# Substitutions in a nanobody against a Peptostreptococcus metallophosphoesterase

The site on this Peptostreptococcus metallophosphoesterase poses a mixed chemical problem. Its largely helical surface sets leucine, isoleucine and tyrosine side chains among acidic ones, so a binder must cover nonpolar groups without leaving carboxylates deprived of water or hydrogen-bond partners.

Target sequence: MIYITGDIHGWEGIGTRLSYSKNKTREKLNENDLLIVLGDFGVVWNGNKADNYWLDWLNNKPFTTLFIDGNHENFNLLNQYPIAKFKGGKVHKIRDNVLHLMRGEIFEIEGKSFFCMGGAESIDKVYRKENISWWKEELPNYRELTNGLESLSECNNKVDYILTHCFIKDFENSIFNRAYDNYLLDYFNDIKINVKYDKWFFGHYHKDLEYDEKHVCVYKKIIRLD

Starting nanobody: QVQLQESGGGLVQPGGSLRLSCAASGLTISNKTMSWYRQAPGKERELVATTSNSGGSTQYADSVKGRFTISRDNAKNTVSLQMNSLKPEDTAVYYCNLQLQLGSFPINYWGQGTQVTVSS

Folding the sequences together gives this model.
């Protein structure tokens, strides 16, 4: 069974959201289950003992943890993990049971296709320090965007699910009452218009909200895909 | 990586024929627009023939209509240009092109080119 959740933001989100002993109303995930985190994972950040404790805690769970990247990841550390294949797409292997779904890849999981494109633009980057608390790699580069188009074209621009961190400009305008010109939001708008899919899940905005029947913002909820 | 490799160029007498081939790797051609371009010395690269993915729509430059035929073989991942009744003015480097586009994001891939020389 496939489960989806939004921004975790490191150890605190793991403890409050994923611990069964603290959240008894949630189904207990088993070895046949996958949990997909929609960016801002937060445990590939300092590269210290605390990060490794929580990566190992997740690794020891019976379920497999998958994540796409958000705009609050240490991309220097993330990009140093070995690349491997998982369900037809490329991942960074953080642990045997903790995998980063790489940008522009398509994964075949339980007979469903998943197009993944992590990243987002930070609106608070003026208050942060490059390569310490902010990285320019938070936005996909040209090669990663091209990989996405190549992957989608090989599937005739049709997938079952789309997983991203941020979404489109119209949605951001509806939440923030302002618009950023951001090439990633334009890229996602082109996907929305030109790609066929059943549902698109995204995080980033810290809301549990169905934008419409096909577009779902996820934060603290754990959604089971049927 | 996407790569296009042309072959079949050479020297031919006026009125002769050549068949160019372009082998693609890294992407399938079946849902892509494939084209042949040519560039003569001192001239700009010009479109020669195009075949779209939408059921065999083809277009030709006026200078080659009735003489050249573009075709594709999706199983072999190749596109070909049959060139008949060749003229000295057909002398050029011929380039294979694969076009990939999603909305406002166009990507063009080019081969290295193959020389066609029609001696007068």
């Amino acid at each position: 069974m496939i489960y989806i959740t939004g921004d975790i933001h490191g150890w605190e989100g793991i403890g409050t959201r994923l611990s069964y002993s603290k959240n008894k109303t949630r189904e207990k995930l088993n070895e046949n289950d996958l949990l997909i985190v929609l960016g801002d994972f937060g445990v590939v950040w300092n590269g210290n003992k605390a990060d490794n404790y929580w990566l190992d805690w997740l690794n020891n769970k019976p379920f497999t943890t998958l994540f796409i990247d958000g705009n609050h990841e240490n991309f220097n550390l993330l990009n140093q993990y070995p690349i491997a294949k998982f369900k037809g797409g490329k991942v960074h292997k953080i642990r045997d049971n903790v995998l980063h779904l790489m940008r522009g890849e398509i994964f075949e999981i339980e007979g469903k296709s998943f197009f993944c494109m992590g990243g987002a633009e930070s609106i608070d980057k003026v208050y942060r320090k490059e390569n310490i608390s902010w990285w320019k790699e938070e936005l996909p580069n040209y090669r990663e965007l091209t990989n996405g188009l190549e992957s989608l074209s090989e599937c005739n621009n049709k997938v079952d699910y789309i997983l991203t961190h941020c979404f489109i400009k119209d949605f951001e305008n509806s939440i923030f009452n302002r618009a950023y010109d951001n090439y990633l939001l334009d890229y996602f708008n082109d996907i929305k218009i030109n790609v066929k899919y059943d549902k698109w899940f995204f995080g980033h905005y810290h809301k549990d909200l169905e934008y419409d029947e096909k577009h779902v913002c996820v934060y603290k909820k754990i959604i089971r895909l049927d | 990586q996407v790569q296009l490799q042309e072959s079949g160029g050479g020297l031919v007498q006026p009125g002769g024929s050549l068949r160019l081939s372009c082998a693609a790797s890294g992407l399938t051609i079946s849902n892509k627009t494939m084209s042949w371009y040519r560039q003569a010395p001192g001239k700009e690269r010009e479109l020669v023939a195009t075949t779209s993915n939408s059921g065999g729509s083809t277009q030709y430059a006026d200078s080659v209509k009735g003489r050249f035929t573009i075709s594709r073989d999706n199983a072999k991942n190749t596109v070909s240009l049959q060139m008949n009744s060749l003229k000295p003015e057909d002398t050029a480097v011929y380039y294979c092109n694969l076009q990939l586009q999603l909305g406002s994001f166009p990507i063009n891939y080019w081969g290295q080119g193959t020389q066609v020389t029609v001696s007068s």

All structures and binding effects here come from computation, not experiment. Numbering is sequential along each chain and follows no antibody scheme.

Initially, the binder's CDR1 loop lies around target Glu154, while CDR3 spans Leu149, Glu150 and Asp190. Each trial is compared with the template, the best design up to that point.

## p.Ser104Thr/p.Ile107Val

In terms of predicted binding, p.Ser104Thr/p.Ile107Val makes the binder superior to the starting template. In CDR3, Thr104 retains serine's backbone and side-chain hydrogen bonds to target Asp190. The shorter Val107 still meets target Thr146 but no longer reaches Leu149. These contacts do not explain the gain, and neither substitution is tested alone. Both are carried forward.

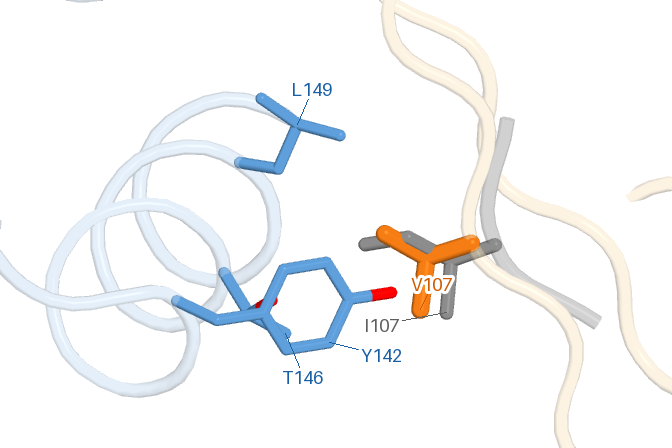
The p.Ile107Val substitution beside target Tyr142, Thr146 and Leu149, with the old side chain gray, the new one orange and target residues blue. Dashes in these pictures mark polar contacts in a single prediction; only those that persist from model to model count as bonds in the text.

## p.Pro106Arg

According to the prediction, p.Pro106Arg makes the binder much better at holding the target. Like proline, the arginine only grazes target Tyr142. Its CDR3 neighbors, however, gain contact: Phe105 with target Thr146, and Val107 with Leu149. Removing proline's backbone constraint may let the loop settle against the helix, and a positive charge may suit the acidic site. Arg106 joins the template.

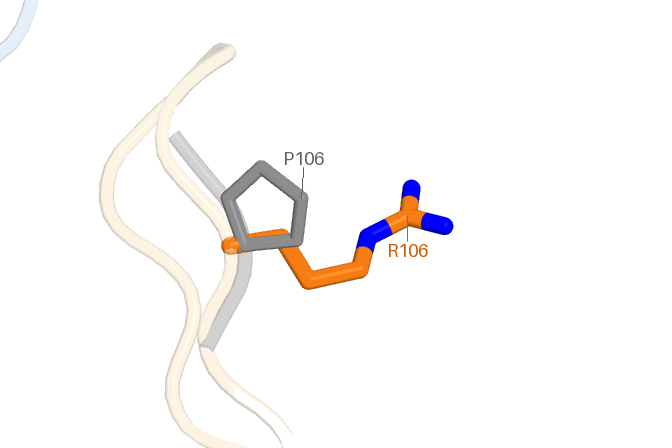
The p.Pro106Arg substitution, with no target residue close enough to be drawn.

## p.Leu100Gly

With p.Leu100Gly, the binder is expected to bind the target far less avidly. Leu100 in CDR3 rests against target Leu149 and Glu150, whereas the variant cannot be placed reliably on the target. Glycine probably both removes a nonpolar support and loosens the loop. Leu100 stays.

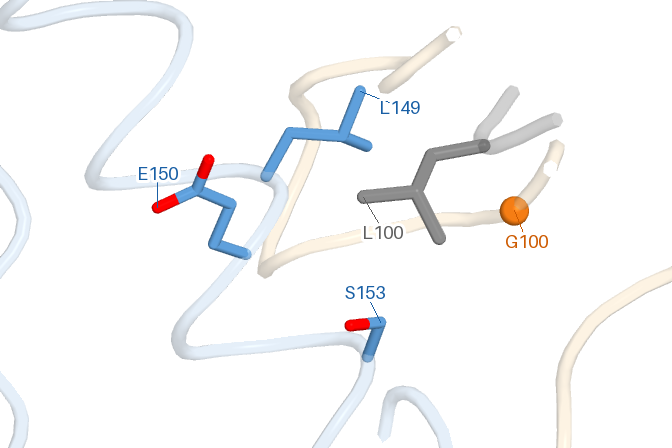
The p.Leu100Gly variant laid onto the earlier pose, beside target Leu149, Glu150 and Ser153.

## p.Asn53Gly/p.Gln99Arg

The p.Asn53Gly/p.Gln99Arg mutant should, by computation, bind the target about as the template does. Neither position 53 in CDR2 nor position 99 in CDR3 makes a stable target contact before or after, consistent with the neutral result. The template is unchanged.

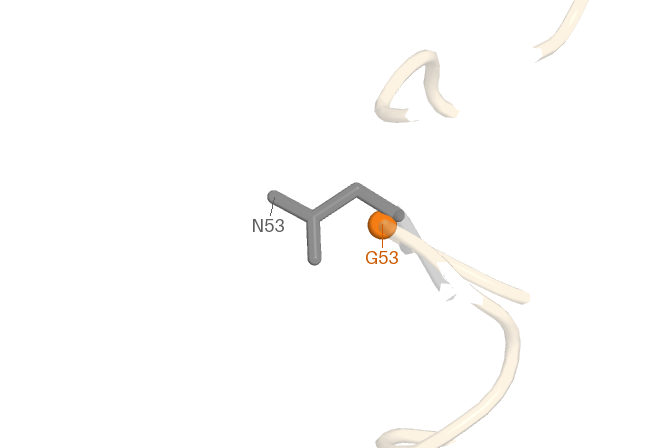
The p.Asn53Gly substitution, with no target residue within drawing range.

## p.Leu102Val/p.Thr104Ser/p.Arg106Asn/p.Tyr109Phe

For modelled binding, p.Leu102Val/p.Thr104Ser/p.Arg106Asn/p.Tyr109Phe makes the binder inferior to the template. These CDR3 substitutions shift the pose. Leu102 bridges target Leu149, Asp190 and Ile191, but valine meets Leu149 and Glu150. Ser104 hydrogen-bonds to target Asn157 instead of Asp190, which now bonds to the backbone of binder Asn106.

Lacking tyrosine's hydroxyl, Phe109 loses the hydrogen bond to target Glu150 and lies against Tyr142, Leu145 and Tyr183. The new contacts apparently fail to compensate for the old, and the set is discarded.

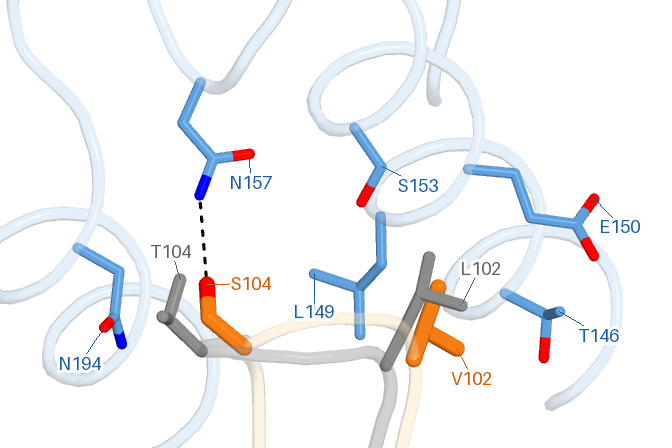
The p.Leu102Val/p.Thr104Ser substitutions, with the old binder laid onto the new pose, near target Leu149, Glu150 and Asn157.

## p.Thr28Arg/p.Leu100Ile/p.Leu102Ile/p.Val107Tyr

The prediction is that p.Thr28Arg/p.Leu100Ile/p.Leu102Ile/p.Val107Tyr makes the binder much worse at holding the target. Arg28 in CDR1 keeps the backbone bond to target Glu154 but loses threonine's side-chain bond and packing. Ile100 preserves leucine's contacts, and Ile102 adds target Leu152 and Val195.

Tyr107 trades target Leu149 for Tyr142, while binder Phe105 leaves Tyr142, Leu145 and Thr146 and meets Asp186. The bulky tyrosine may displace Phe105, though no single cause is isolated. None is retained.

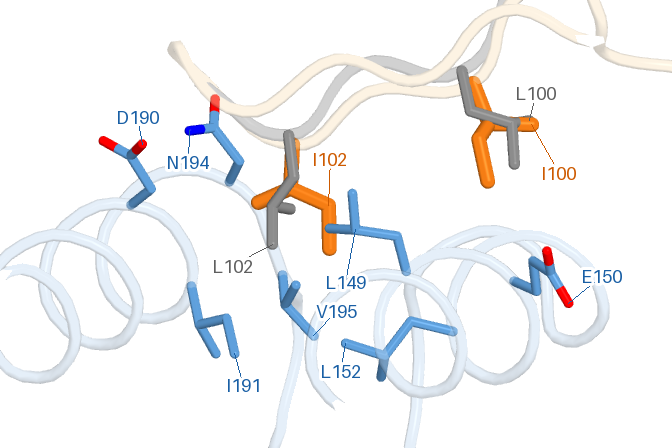
The p.Leu100Ile/p.Leu102Ile substitutions among target Leu149, Glu150, Leu152, Asp190, Ile191 and Val195.

## p.Ser30Arg/p.Asn53Gly/p.Gln99Arg/p.Asn108Asp

With p.Ser30Arg/p.Asn53Gly/p.Gln99Arg/p.Asn108Asp, the model suggests that the binder may well bind more avidly. None of these positions touches the target consistently, before or after, so contacts offer no explanation. Since Gly53 and Arg99 were neutral as a pair, the gain presumably involves Arg30 in CDR1 or Asp108 in CDR3, perhaps through loop shape or longer-range electrostatics. All four enter the template.

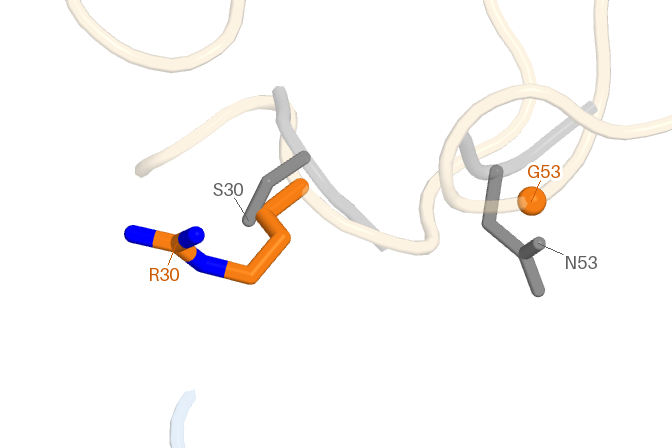
The p.Ser30Arg/p.Asn53Gly substitutions, with no target residue near enough to appear.

## p.Gly103Val/p.Thr104Lys

The p.Gly103Val/p.Thr104Lys mutant is predicted to bind about as well as the template. Gly103 in CDR3 only brushes target Asp190 and Asn194, whereas valine contacts Asp190 and Ile193 and forms a backbone bond to Asp190. Lys104 keeps its own backbone bond to that aspartate but loses the hydroxyl-mediated one. Binder Leu102 exchanges target Ile191 for Tyr187. Gains and losses may cancel, and the template stands.

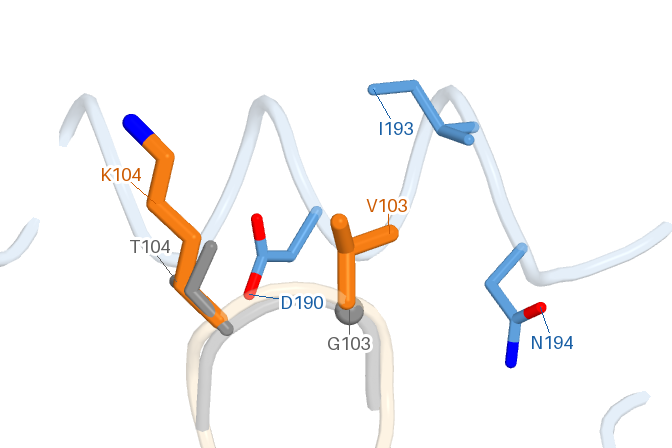
The p.Gly103Val/p.Thr104Lys substitutions beside target Asp190, Ile193 and Asn194.

## p.Lys32Asp/p.Leu102Tyr

In computed binding, p.Lys32Asp/p.Leu102Tyr leaves the binder far inferior to the template. Lys32 in CDR1 touches target Ser153 and forms a salt bridge with Glu154, while Leu102 sits among Leu149, Asp190, Ile191 and Asn194. The variant has no dependable pose. Aspartate could repel Glu154, and tyrosine could overfill the leucine's space. Both are rejected.

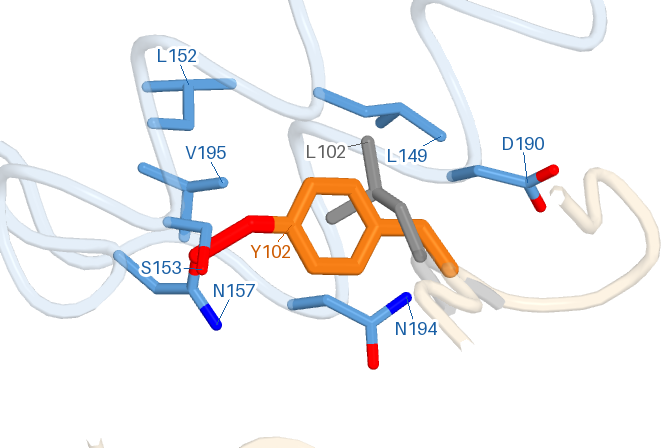
The p.Leu102Tyr substitution among target Leu149, Leu152, Asp190, Asn194 and Val195.

## p.Leu27Arg

According to the model, p.Leu27Arg makes the binder worse at holding the target. Leu27 in CDR1 lies against target Glu150 and Glu154. Arginine forms salt bridges with both and hydrogen-bonds to Asn147 and Ser151, but also approaches the like-charged Arg143.

Binder Asn31 gains a bond to the Glu154 backbone, yet Thr28 loses its hydrogen bonds to that glutamate and Val107 leaves target Leu149. The new charge pairs seem not to repay this disruption, so Leu27 remains.

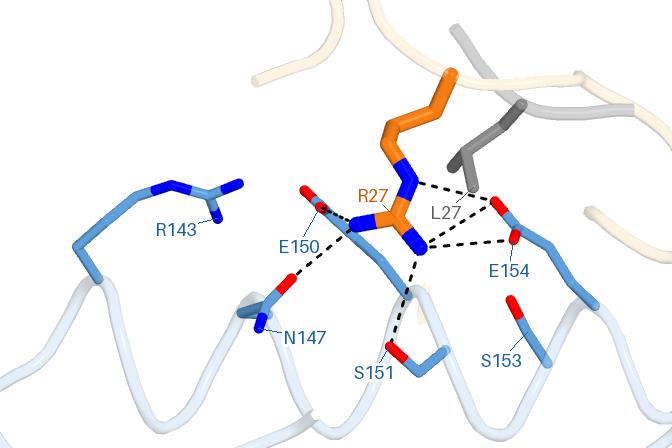
The p.Leu27Arg substitution near target Arg143, Asn147, Glu150, Ser151 and Glu154.

## p.Leu27His/p.Leu102Arg/p.Thr104Tyr/p.Val107Phe

With p.Leu27His/p.Leu102Arg/p.Thr104Tyr/p.Val107Phe, the binder is predicted to bind far less avidly. No credible binding arrangement emerges. The set replaces Leu27, Leu102 and Val107, which all pack against the target, and Thr104, which bonds to target Asp190. A charge near target Leu149 and Ile191, or crowding by the new rings, could be responsible. The template is kept.

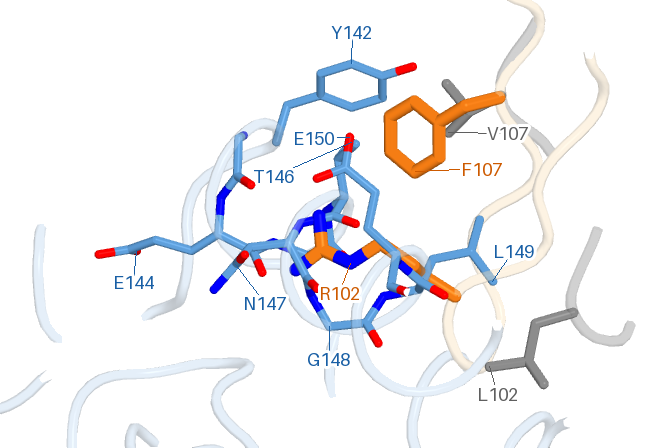
The p.Leu102Arg/p.Val107Phe substitutions laid onto the earlier pose, along target Tyr142 to Glu150.

## p.Leu27Val/p.Gly103Lys

The p.Leu27Val/p.Gly103Lys mutant should bind less avidly than the template, according to the calculation. Val27 loses target Glu150 and scarcely reaches Glu154, and binder Thr28 no longer packs against Glu154. Lys103 contacts target Asp190 and Ile193 without a salt bridge, while Leu102 gains Tyr187 and a backbone bond to Asn194. Looser CDR1 packing plausibly outweighs these additions. Neither substitution is adopted.

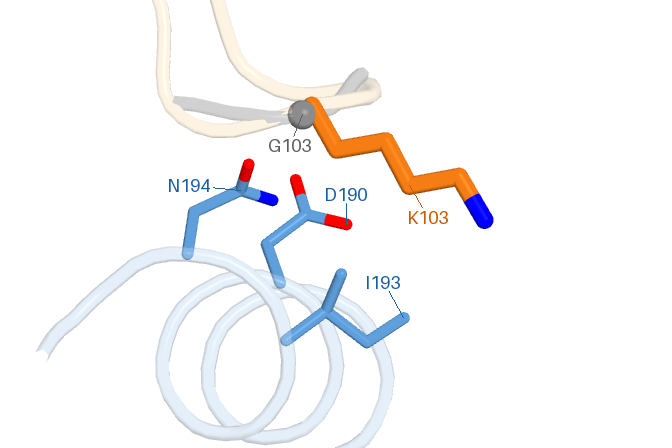
The p.Gly103Lys substitution beside target Asp190, Ile193 and Asn194.

## p.Leu100Asp/p.Val107Tyr

In terms of expected binding, p.Leu100Asp/p.Val107Tyr makes the binder greatly inferior to the template. Asp100 still touches target Leu149 and bonds to Ser153, but loses Glu150, whose charge may repel it. Tyr107 again trades target Leu149 for Tyr142, which gains a bond to the backbone of binder Arg106. In CDR1, Leu27 leaves Glu150, and Thr28 loses its side-chain hold on Glu154. Either substitution could be at fault, and both are dropped.

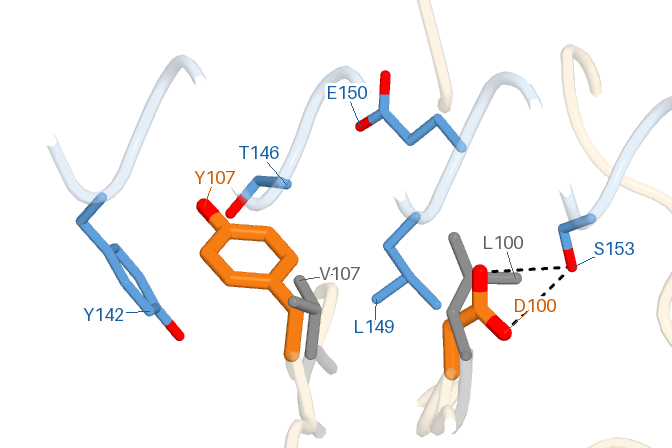
The p.Leu100Asp/p.Val107Tyr substitutions near target Tyr142, Thr146, Leu149, Glu150 and Ser153.

## p.Leu27Tyr/p.Gly103Tyr

By prediction, p.Leu27Tyr/p.Gly103Tyr makes the binder worse at holding the target. Tyr27 stays against target Glu150 and bonds to the backbone of Glu150 and Glu154, but Thr28 loses its contacts with Glu154. Tyr103 meets target Asp190 and Ile193, Leu102 gains Tyr187 and Asn194 contacts as before, and Lys32 bonds to the Ser153 backbone. As with the other position 27 variants, disturbing Thr28 may be the cost. The template persists.

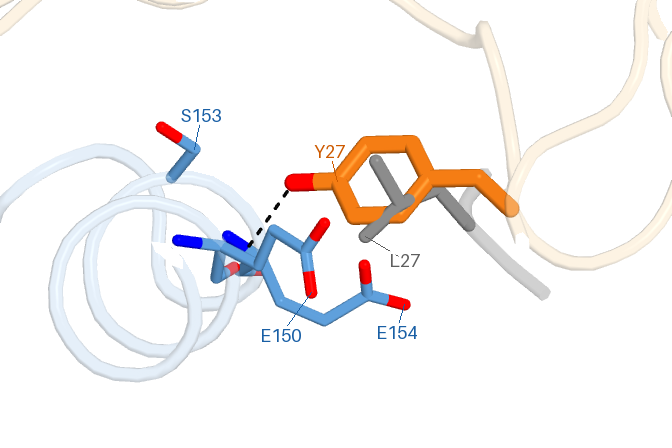
The p.Leu27Tyr substitution beside target Glu150, Ser153 and Glu154.

## The resulting design and what the target favors

The best design carries p.Ser30Arg/p.Asn53Gly/p.Gln99Arg/p.Ser104Thr/p.Pro106Arg/p.Ile107Val/p.Asn108Asp. It is predicted to bind far better than the starting nanobody, through a confidently modelled interface.

Final sequence: QVQLQESGGGLVQPGGSLRLSCAASGLTIRNKTMSWYRQAPGKERELVATTSGSGGSTQYADSVKGRFTISRDNAKNTVSLQMNSLKPEDTAVYYCNLRLQLGTFRVDYWGQGTQVTVSS

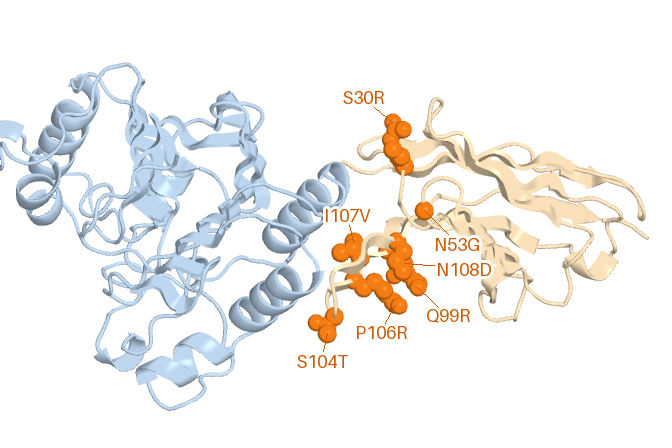
The whole final complex, with the target pale blue, the binder pale orange and side chains differing from the start as orange spheres.

The predictions favor nonpolar CDR3 side chains around target Leu149: leucines at binder positions 100 and 102, a compact valine at 107, and Phe105 spread across the target's Tyr142, Leu145, Thr146 and Tyr187. Arginine is preferred over proline at 106, apparently for indirect reasons.

Polar groups serve the target's acids. Binder Thr28 and Lys32 engage Glu154, with Leu27 alongside, while Tyr109 bonds to Glu150 and Thr104 to Asp190, although Lys104 is tolerated together with Val103. Binder Asn31 also bonds to target Asn156.

The predictions most directly disfavor glycine at binder position 100 and arginine at 27. Combined substitutions also argue, less certainly, against aspartate at 32 or 100, aromatic rings at 107, and any replacement tried at 27 or 102. Extra contacts appear to be of little value when they dislodge Thr28 or Phe105.